Scientist: The target is the type II toxin-antitoxin system HicB family antitoxin from Aerococcus sanguinicola: MKKLIYPCLIREEDNVYYAEFPDFESCFTDGETFDEAVANAKDLLEGILVVYAKQGKDFPVASRVHGSEEARMVLLEGNLD

The starting antibody Fv, numbered sequentially along each chain, is: VH: QVQLVQSGAEVKKPGSSVKVSCKASGGTFRTQFISWVRQAPGQGLEWMGWILTRRGKTNYAQKFQGRVIITADESSNTAYMELNSLKSEDTAVYYCAKLATAGDGSSDGLRDGALDIWGQGTMVTVSS VL: DIVLTQTPLSLPVSLGDQASISCRSSQSLVPSKGLGALHWYLQKPGQSPKLLIYKFSNRFSGVPDRFSGSGSGTDFTLKISRVEAEDLGVYFCSQTNIFLQYTFGAGTKLELK

Folding the sequences together gives this model.
């Protein structure tokens, strides 16, 4: 099974951690902590991949994005099992 | 604490456009998703689209693709919804509503998709 | 394209009655995979909608405990254990998909007999 790894950008505003996947349309989540946002983002990624698979859509090629002062980058792996 | 205050009622002719504003006040305009939902007289609710105010990223309901433009001005904490090529069927009250975030006491935050704060509504009447 | 079907469209009650409102989804809602969540709103006469229940069964802040949401899969229910005058209005179920897109049921008007 090919590993599906995508960058996730996480930024904090007013003690909420917002997560987004630049390679997917409308793929956003959040958390009260950094770790919670990461966990929610992993769950979201797997849900989006299920939707793409059901629709017969090709998975996007992962972008090469970098973190910044305002947004940390985390690589997240999704599984379709 | 956050309030969404919308612009006033409008009367429009068919074929024209309307632009409704939605200003966040009484709190901070955070990284927010602002949805627009309309309600024709005596009818149910119809989702039109949303904007992520910080990024200007939008998502439109397919029914309104090509006619609706949703924008935001982060410096003024204001979102806008513009509906073009108005028809009499577009006569409705137009609401803006905010997505609840993790800080709003929800366990899953944005993924819940709950619209926790609504504007007062803007009546748009399309008549000849 | 998820369709929500509410029944009944009109629910006449006496104050103090127990009330039950049904919402049926055209597709199964599976929250653990982000494949949908169901919410309930109340719109009182002349007012904006207000959130009552989010994600199937969670009461929003300030919502009295006489309101409860239940159900799973395709069949969902909002119950009011003892109807009060302030509960009168139109109840909408709503779903949100993984792309944060919304659909609404047609509404159930809770009104006095």
């Amino acid at each position: 099974m090919k590993k599906l790894i995508y960058p996730c950008l996480i930024r904090e505003e007013d003690n909420v951690y917002y997560a987004e996947f630049p390679d997917f349309e409308s793929c956003f989540t959040d958390g009260e902590t950094f770790d919670e946002a990461v966990a929610n983002a992993k769950d979201l990624l797997e849900g989006i991949l299920v939707v793409y698979a059901k629709q017969g859509k090709d998975f996007p090629v992962a972008s090469r994005v970098h973190g910044s002062e305002e947004a940390r980058m985390v690589l997240l792996e999704g599984n379709l099992d | 604490q956050v309030q969404l205050v919308q612009s006033g009622a409008e009367v429009k002719k068919p074929g024209s456009s309307v632009k409704v504003s939605c200003k966040a006040s009484g709190g901070t305009f955070r990284t927010q998703f602002i949805s627009w939902v309309r309600q024709a007289p005596g009818q149910g609710l119809e989702w039109m689209g949303w904007i992520l105010t910080r990024r200007g990223k939008t998502n439109y309901a397919q029914k309104f693709q090509g006619r609706v433009i949703i924008t935001a001005d982060e410096s003024s904490n204001t979102a806008y919804m513009e509906l073009n090529s108005l028809k009499s069927e577009d006569t409705a009250v137009y609401y803006c509503a905010k997505l609840a975030t993790a800080g709003d006491g929800s366990s899953d935050g944005l993924r819940d998709g709950a619209l926790d704060i609504w504007g007062q509504g803007t009546m748009v009447t399309v008549s000849s | 394209d998820i369709v929500l079907t509410q029944t009944p469209l009109s629910l006449p009650v006496s104050l103090g009655d127990q009330a039950s409102i049904s919402c049926r989804s055209s597709q199964s809602l599976v929250p653990s995979k982000g494949l949908g969540a169901l919410h309930w709103y109340l719109q009182k006469p002349g007012q904006s909608p207000k959130l009552l229940i989010y994600k199937f069964s969670n009461r929003f802040s300030g919502v009295p405990d006489r309101f409860s949401g239940s159900g799973s899969g395709t069949d969902f229910t909002l119950k009011i254990s003892r109807v009060e005058a302030e509960d009168l209005g139109v109840y909408f179920c709503s779903q949100t998909n993984i792309f944060l897109q919304y659909t609404f049921g047609a509404g159930t008007k809770l009104e006095l007999k």

All structures and outcomes here are computed predictions, unconfirmed by experiment.

What does VH p.Thr31Ser do?

Colleague: It is predicted to be very harmful. Thr31 in CDR-H1 rests against target Glu13 and Tyr18, whereas the serine design has no reliably placed complex. Serine lacks only a methyl group, and the contacts do not explain so large a drop.

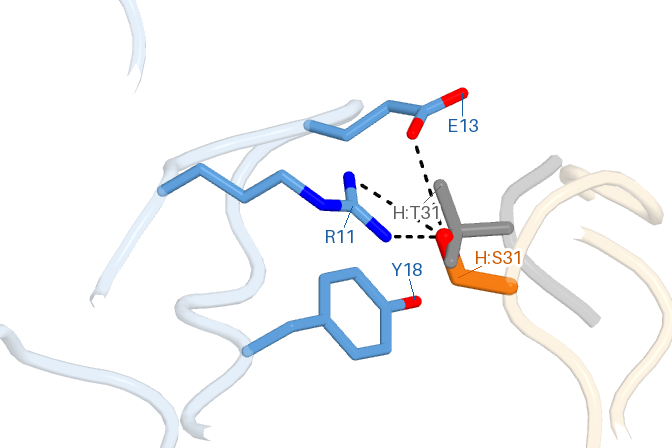
VH p.Thr31Ser near target Arg11, Glu13 and Tyr18, with the old side chain gray, the new one orange and target residues blue. Each close-up shows one of several predicted models, with close polar atoms joined by dashes; the text goes by what most predictions agree on, which may be fewer bonds.

Scientist: What about VH p.Leu52Tyr with VL p.Ser32Arg?

Colleague: Predicted binding is improved, and this design becomes the incumbent. In CDR-H2, Tyr52 lies against target Phe28 as leucine did, perhaps with a better aromatic fit. VL position 32 has no stable target contact either way. VH Thr28 now reaches target Asp14, and VH Arg54 forms a salt bridge with target Glu13. Neither mutation can be credited separately.

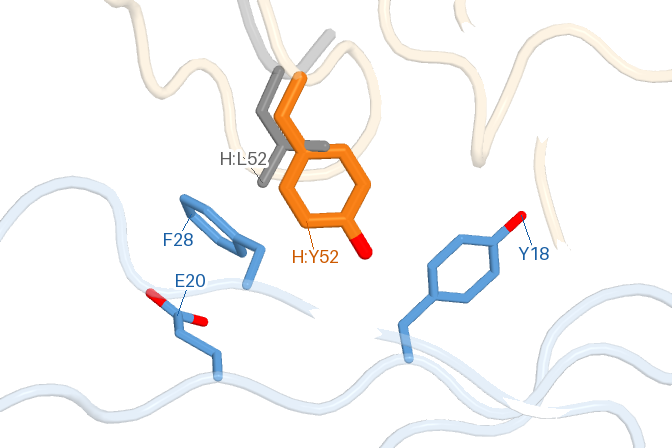
VH p.Leu52Tyr with target Tyr18, Glu20 and Phe28.

Scientist: And VH p.Thr28Ser with VH p.Gly109Leu?

Colleague: That pair is computed to be unfavorable. VH Thr28 packs against and hydrogen-bonds to target Asp14, while serine only grazes that loop. Leu109 in CDR-H3 gains contact with target Asn40, but may restrict a backbone that glycine leaves flexible. Either change could be responsible.

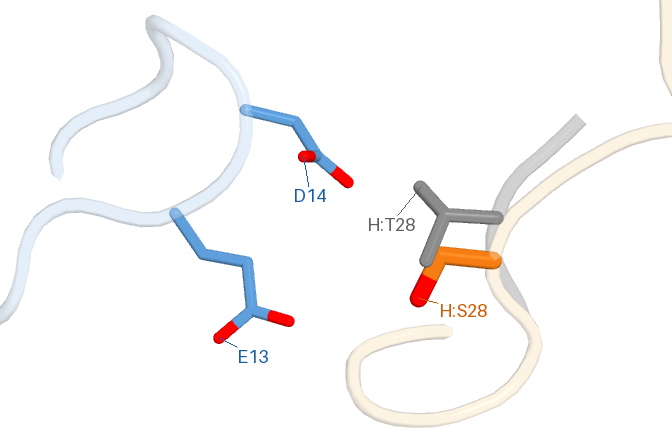
VH p.Thr28Ser with target Glu13 and Asp14.

Scientist: How does VH p.Leu110Arg fare?

Colleague: It is predicted to bind much worse. Leu110 covers target strand residues Phe28, Thr29 and Asp30. Arginine keeps the backbone hydrogen bond to Asp30 and adds a salt bridge there, but trades Phe28 for target Tyr18, and CDR-H1 loses contacts. Nonpolar packing seems to matter more here than charge pairing.

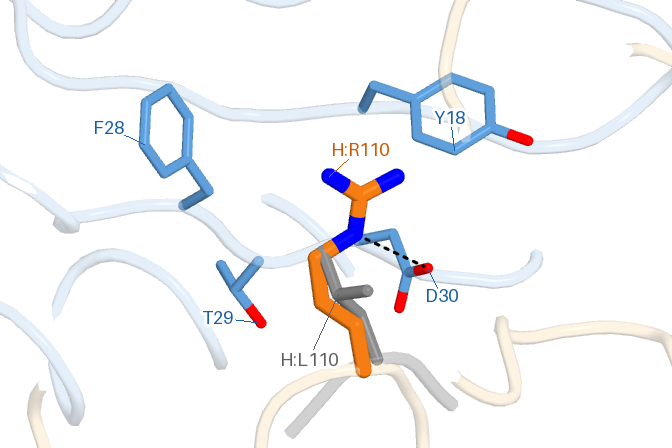
VH p.Leu110Arg with target Tyr18, Phe28, Thr29 and Asp30.

Scientist: What happens with VH p.Arg54Tyr?

Colleague: It is predicted to be helpful, and joins the incumbent. Arg54 pairs with target Glu13 but sits close to the positive target Arg11. Tyrosine packs against Arg11 and target Glu70, hydrogen-bonding to the latter. VH Arg30 also gains a backbone hydrogen bond to Arg11. Replacing repulsion with packing plausibly outweighs the lost salt bridge.

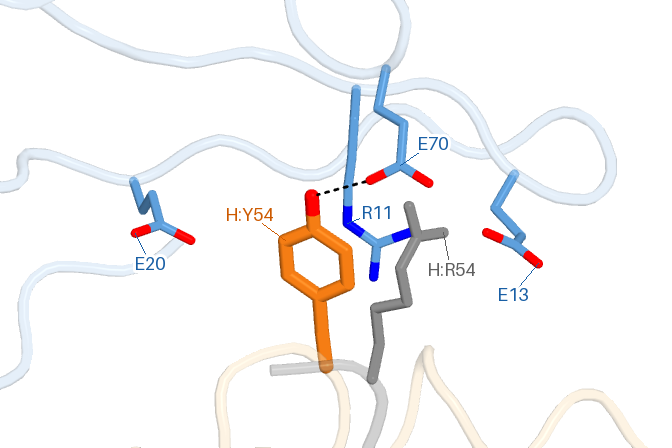
VH p.Arg54Tyr with target Arg11, Glu13, Glu20 and Glu70.

Scientist: What about VH p.Arg111Leu?

Colleague: Predicted binding is reduced. Arg111 in CDR-H3 hydrogen-bonds to the backbone of target Phe28 and leans on target Thr29. Leucine's side chain cannot donate that bond and finds no lasting contact, which probably loosens the loop's hold on the strand.

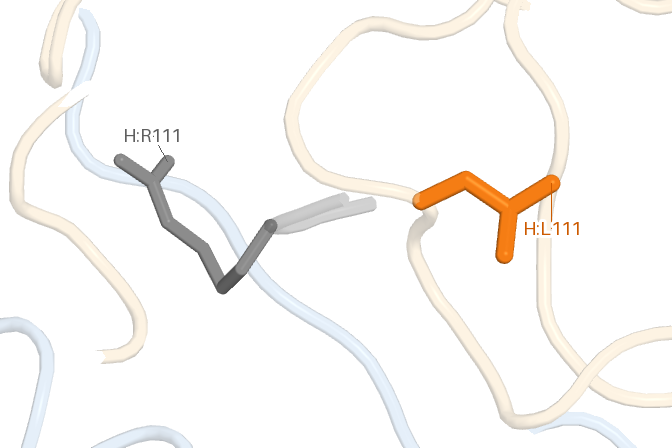
VH p.Arg111Leu, with the old binder laid onto the new pose and no target residue close enough to draw.

Scientist: And VH p.Thr31Ser on the current incumbent?

Colleague: Here it is predicted to be harmless, though no gain, so threonine stays. Ser31 keeps contact with target Tyr18 and hydrogen-bonds to target Arg11 and Glu13, perhaps offsetting contacts lost by VH Thr28 and Arg30. The same mutation can evidently behave differently in another background.

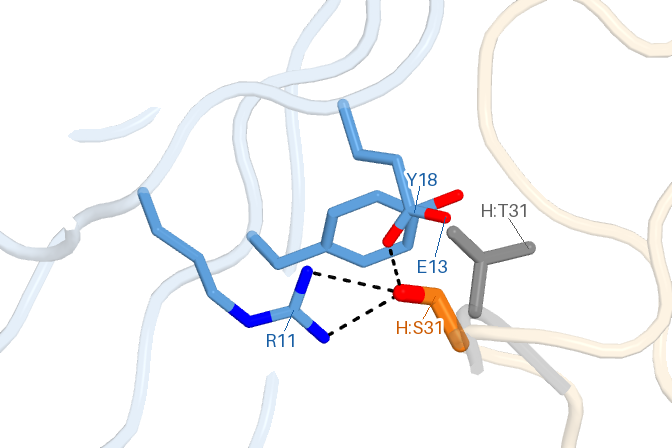
VH p.Thr31Ser with target Arg11, Glu13 and Tyr18.

Scientist: What does VH p.Ala100Leu do?

Colleague: It is computed to be unfavorable. Neither residue holds a contact with the target, but VH Leu110 comes away from target Phe28. The extra bulk may reshape CDR-H3 and so act indirectly.

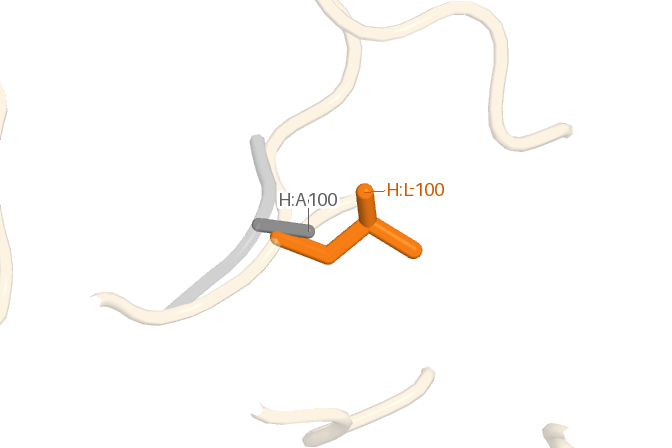
VH p.Ala100Leu, with no target residue close enough to draw.

Scientist: How about VH p.Arg111Leu with VL p.Tyr102Arg?

Colleague: This design is predicted to be severely damaging, and yields no dependable pose. It removes Arg111's bond to the target backbone, but that mutation alone costs less. Tyr102 in CDR-L3 has no persistent target contact, so it may support the binding loops instead.

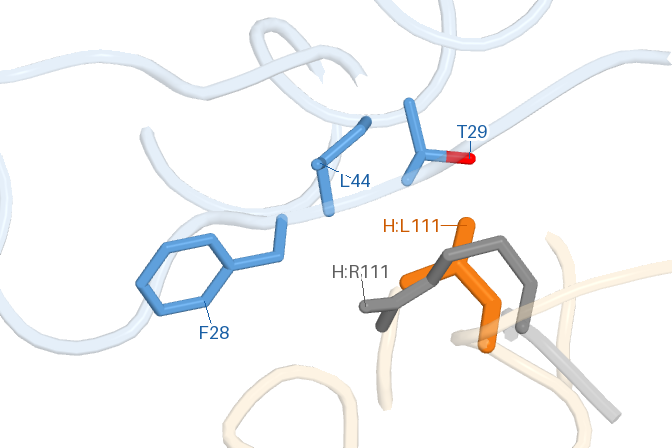
VH p.Arg111Leu, with the variant laid onto the earlier design's pose beside target Phe28, Thr29 and Leu44.

Scientist: And VL p.Phe99Lys?

Colleague: It is predicted to bind worse. Phe99 in CDR-L3 nestles against target Ser26 and the helix residues Ile48, Val51 and Tyr52. Lysine keeps Ser26 and pairs with target Glu25, but abandons that hydrophobic patch and approaches the like-charged target Lys57. The salt bridge appears a poor substitute for the ring.

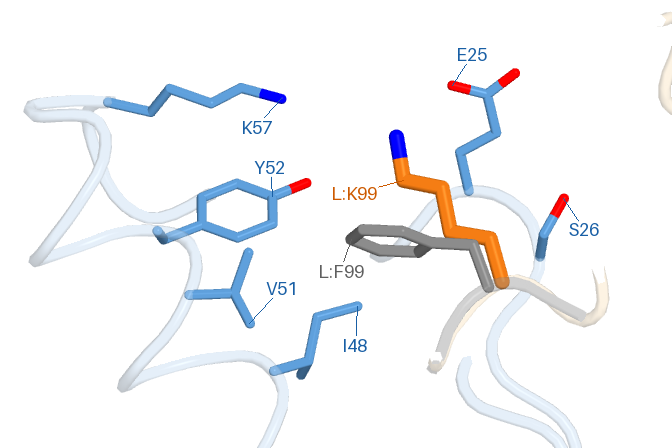
VL p.Phe99Lys with target Glu25, Ser26, Ile48, Val51, Tyr52 and Lys57.

Scientist: What if VH p.Thr31Ser accompanies VH p.Arg111Leu?

Colleague: Predicted binding is reduced. Ser31 again bonds to target Arg11 and Glu13, and Leu111 now touches target Thr29 and Asn40, but the bond to the target Phe28 backbone is missing. Given each mutation's result alone, leucine is the likelier cause.

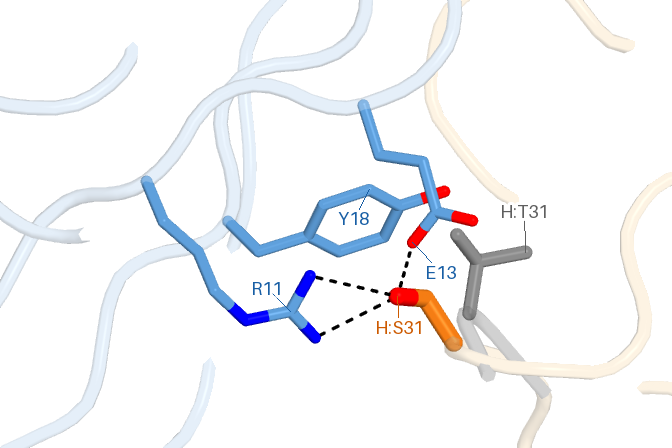
VH p.Thr31Ser with target Arg11, Glu13 and Tyr18.

Scientist: And VH p.Thr31Ser with VH p.Leu99Pro?

Colleague: The combination is predicted to be harmful. Ser31 makes the same contacts as when it is tolerated alone, and VH position 99 stays off the target with either residue. Proline restricts the backbone and lacks an amide hydrogen, so it may distort the base of CDR-H3.

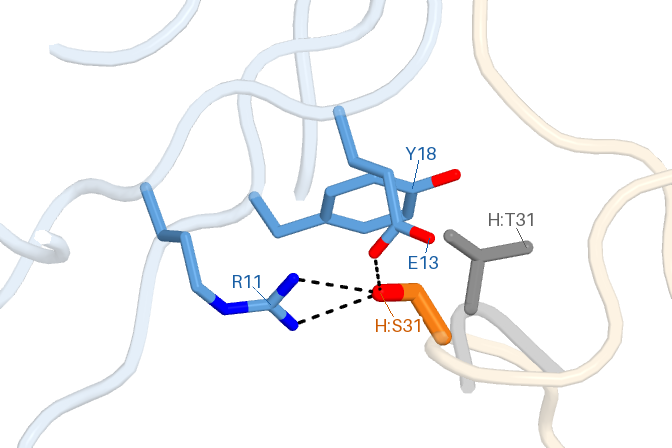
VH p.Thr31Ser beside target Arg11, Glu13 and Tyr18.

Scientist: What about VH p.Thr31Ser with VL p.Phe60Tyr?

Colleague: Predicted binding is essentially unchanged, and the incumbent stays. Ser31 repeats its hydrogen bonds to target Arg11 and Glu13. Neither ring at position 60 in CDR-L2 engages the target, so the added hydroxyl presumably has little to do.

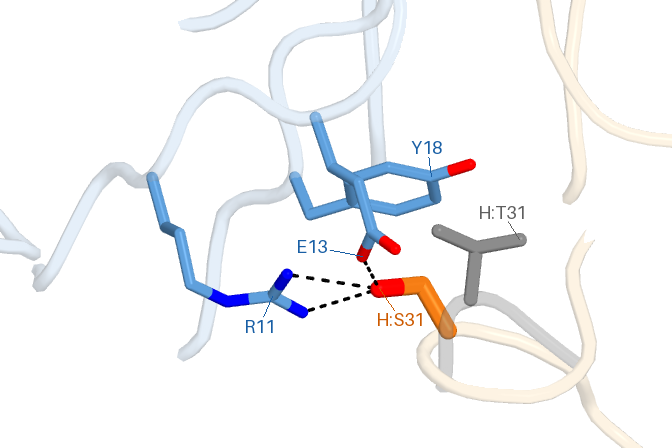
VH p.Thr31Ser near target Arg11, Glu13 and Tyr18.

Scientist: How do VH p.Tyr54Ile and VH p.Arg111Asn fare together?

Colleague: They are computed to be strongly unfavorable. Ile54 only brushes target Arg11 and loses tyrosine's packing and hydrogen bond with target Glu70. The shorter Asn111 bonds to target Thr29 instead of the Phe28 backbone. VH Arg30 and Tyr52 also lose their bonds to Arg11. Two anchoring regions seem weakened, though their shares cannot be separated.

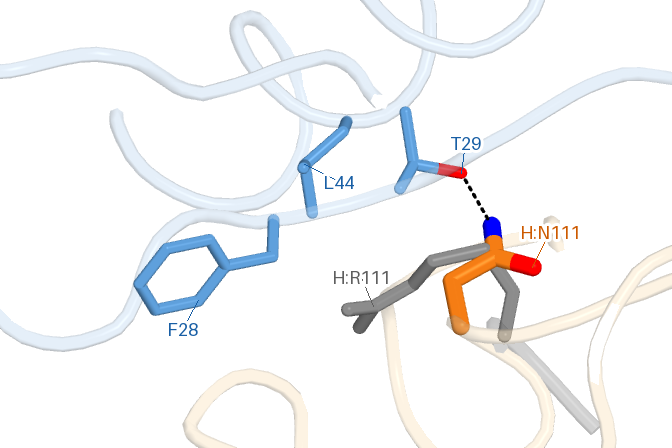
VH p.Arg111Asn with target Phe28, Thr29 and Leu44.

Scientist: And VH p.Arg111Leu with VL p.Gly34Ser?

Colleague: That design is predicted to bind worse. Ser34 in CDR-L1 adds packing and hydrogen bonds with target helix residues Asp43 and Leu44, where glycine has no regular contact. Leu111, however, loses arginine's hold on target Phe28 and Thr29, and the new bonds apparently do not compensate.

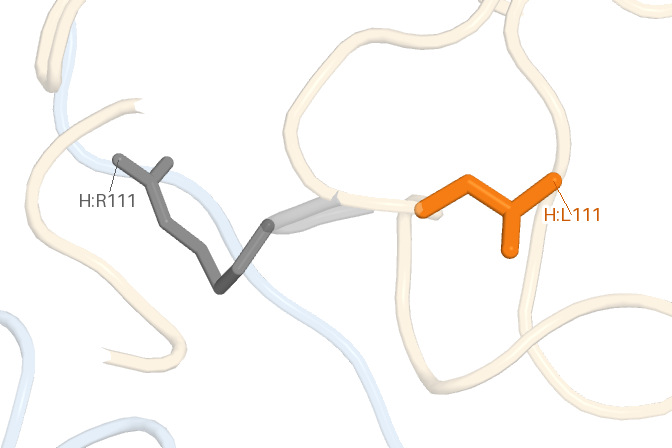
VH p.Arg111Leu, with the old binder laid onto the new pose and no target residue near enough to show.

Scientist: What about VH p.Phe29Leu with VH p.Thr31Ser?

Colleague: The pair is predicted to be tolerated, without displacing the incumbent. VH position 29 makes no sustained target contact, and leucine preserves its hydrophobic character. Ser31 bonds to target Arg11 and Glu13 while VH Thr28 and Arg30 give up contacts, much as with serine alone.

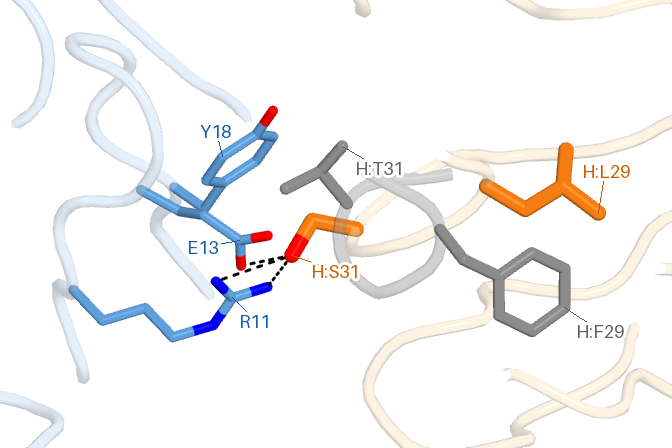
VH p.Phe29Leu and VH p.Thr31Ser with target Arg11, Glu13 and Tyr18.

Scientist: And VH p.Thr31Ile with VH p.Tyr52Ile?

Colleague: Together they are predicted to be damaging. Ile31 loses threonine's contacts with target Glu13 and Tyr18. Ile52 still meets target Phe28 but cannot make the hydrogen bond that Tyr52 forms with target Arg11 in the incumbent. VH Gln32 picks up bonds to Arg11 and Glu13, seemingly too little. Both mutations remove a hydroxyl, and either could matter.

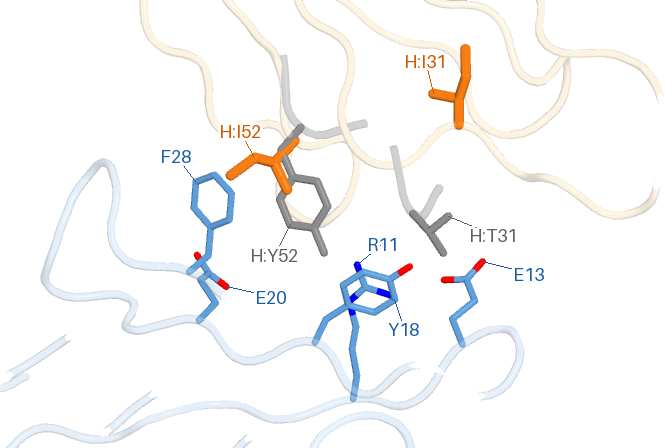
VH p.Thr31Ile and VH p.Tyr52Ile with target Arg11, Glu13, Tyr18, Glu20 and Phe28.

Scientist: Which design is best overall?

Colleague: The incumbent carrying VH p.Leu52Tyr, VH p.Arg54Tyr and VL p.Ser32Arg. It is predicted to bind far better than the starting antibody, with a confidently modelled interface. Its sequence is: VH: QVQLVQSGAEVKKPGSSVKVSCKASGGTFRTQFISWVRQAPGQGLEWMGWIYTYRGKTNYAQKFQGRVIITADESSNTAYMELNSLKSEDTAVYYCAKLATAGDGSSDGLRDGALDIWGQGTMVTVSS VL: DIVLTQTPLSLPVSLGDQASISCRSSQSLVPRKGLGALHWYLQKPGQSPKLLIYKFSNRFSGVPDRFSGSGSGTDFTLKISRVEAEDLGVYFCSQTNIFLQYTFGAGTKLELK

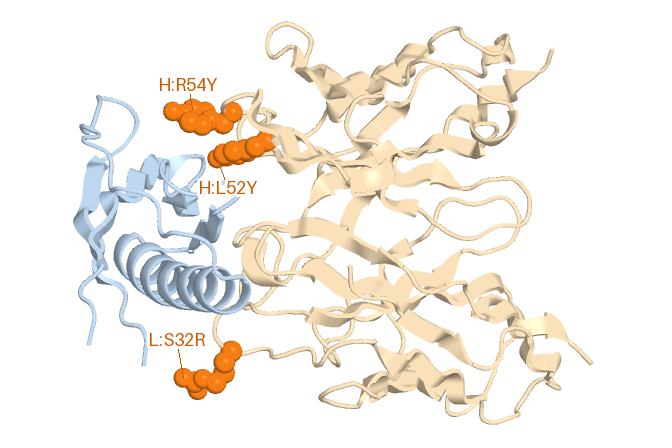
The whole final complex, with the target pale blue, the binder pale orange and side chains that differ from the start as orange spheres.

Scientist: So what does this target want from a binder?

Colleague: The predictions favor aromatic and nonpolar cover around target Phe28, supplied by VH Phe33, Trp50, Tyr52 and Leu110. They also favor hydrogen bonds along that strand, from VH Arg111 to the Phe28 backbone and from the backbones of VH Ala102 and Leu110 to target Asp30.

Around target Arg11, Glu13 and Glu70, they favor side chains that both pack and hydrogen-bond. Tyrosine at VH 54 has the clearest support, while VH Tyr52 and VL Arg32 are supported only as a pair. A small hydroxyl-bearing residue suits VH 31, with threonine the safer choice across backgrounds. VH Thr28 reaches target Asp14, and VH Arg55 pairs with target Glu20.

On the target helix, the predictions favor hydrophobic contact, with VL Ile98 against Leu44, Gly47 and Ile48, and VL Phe99 against Ile48, Val51 and Tyr52. VL Lys33 adds a salt bridge to target Glu46.

They argue against exchanging VH Leu110 or VL Phe99 for a positive residue, even when a salt bridge results, and against replacing VH Arg111 with leucine. Bulk at VH 100 is also disfavored, as probably are proline at VH 99 and arginine at VL 102, although none of those positions steadily touches the target.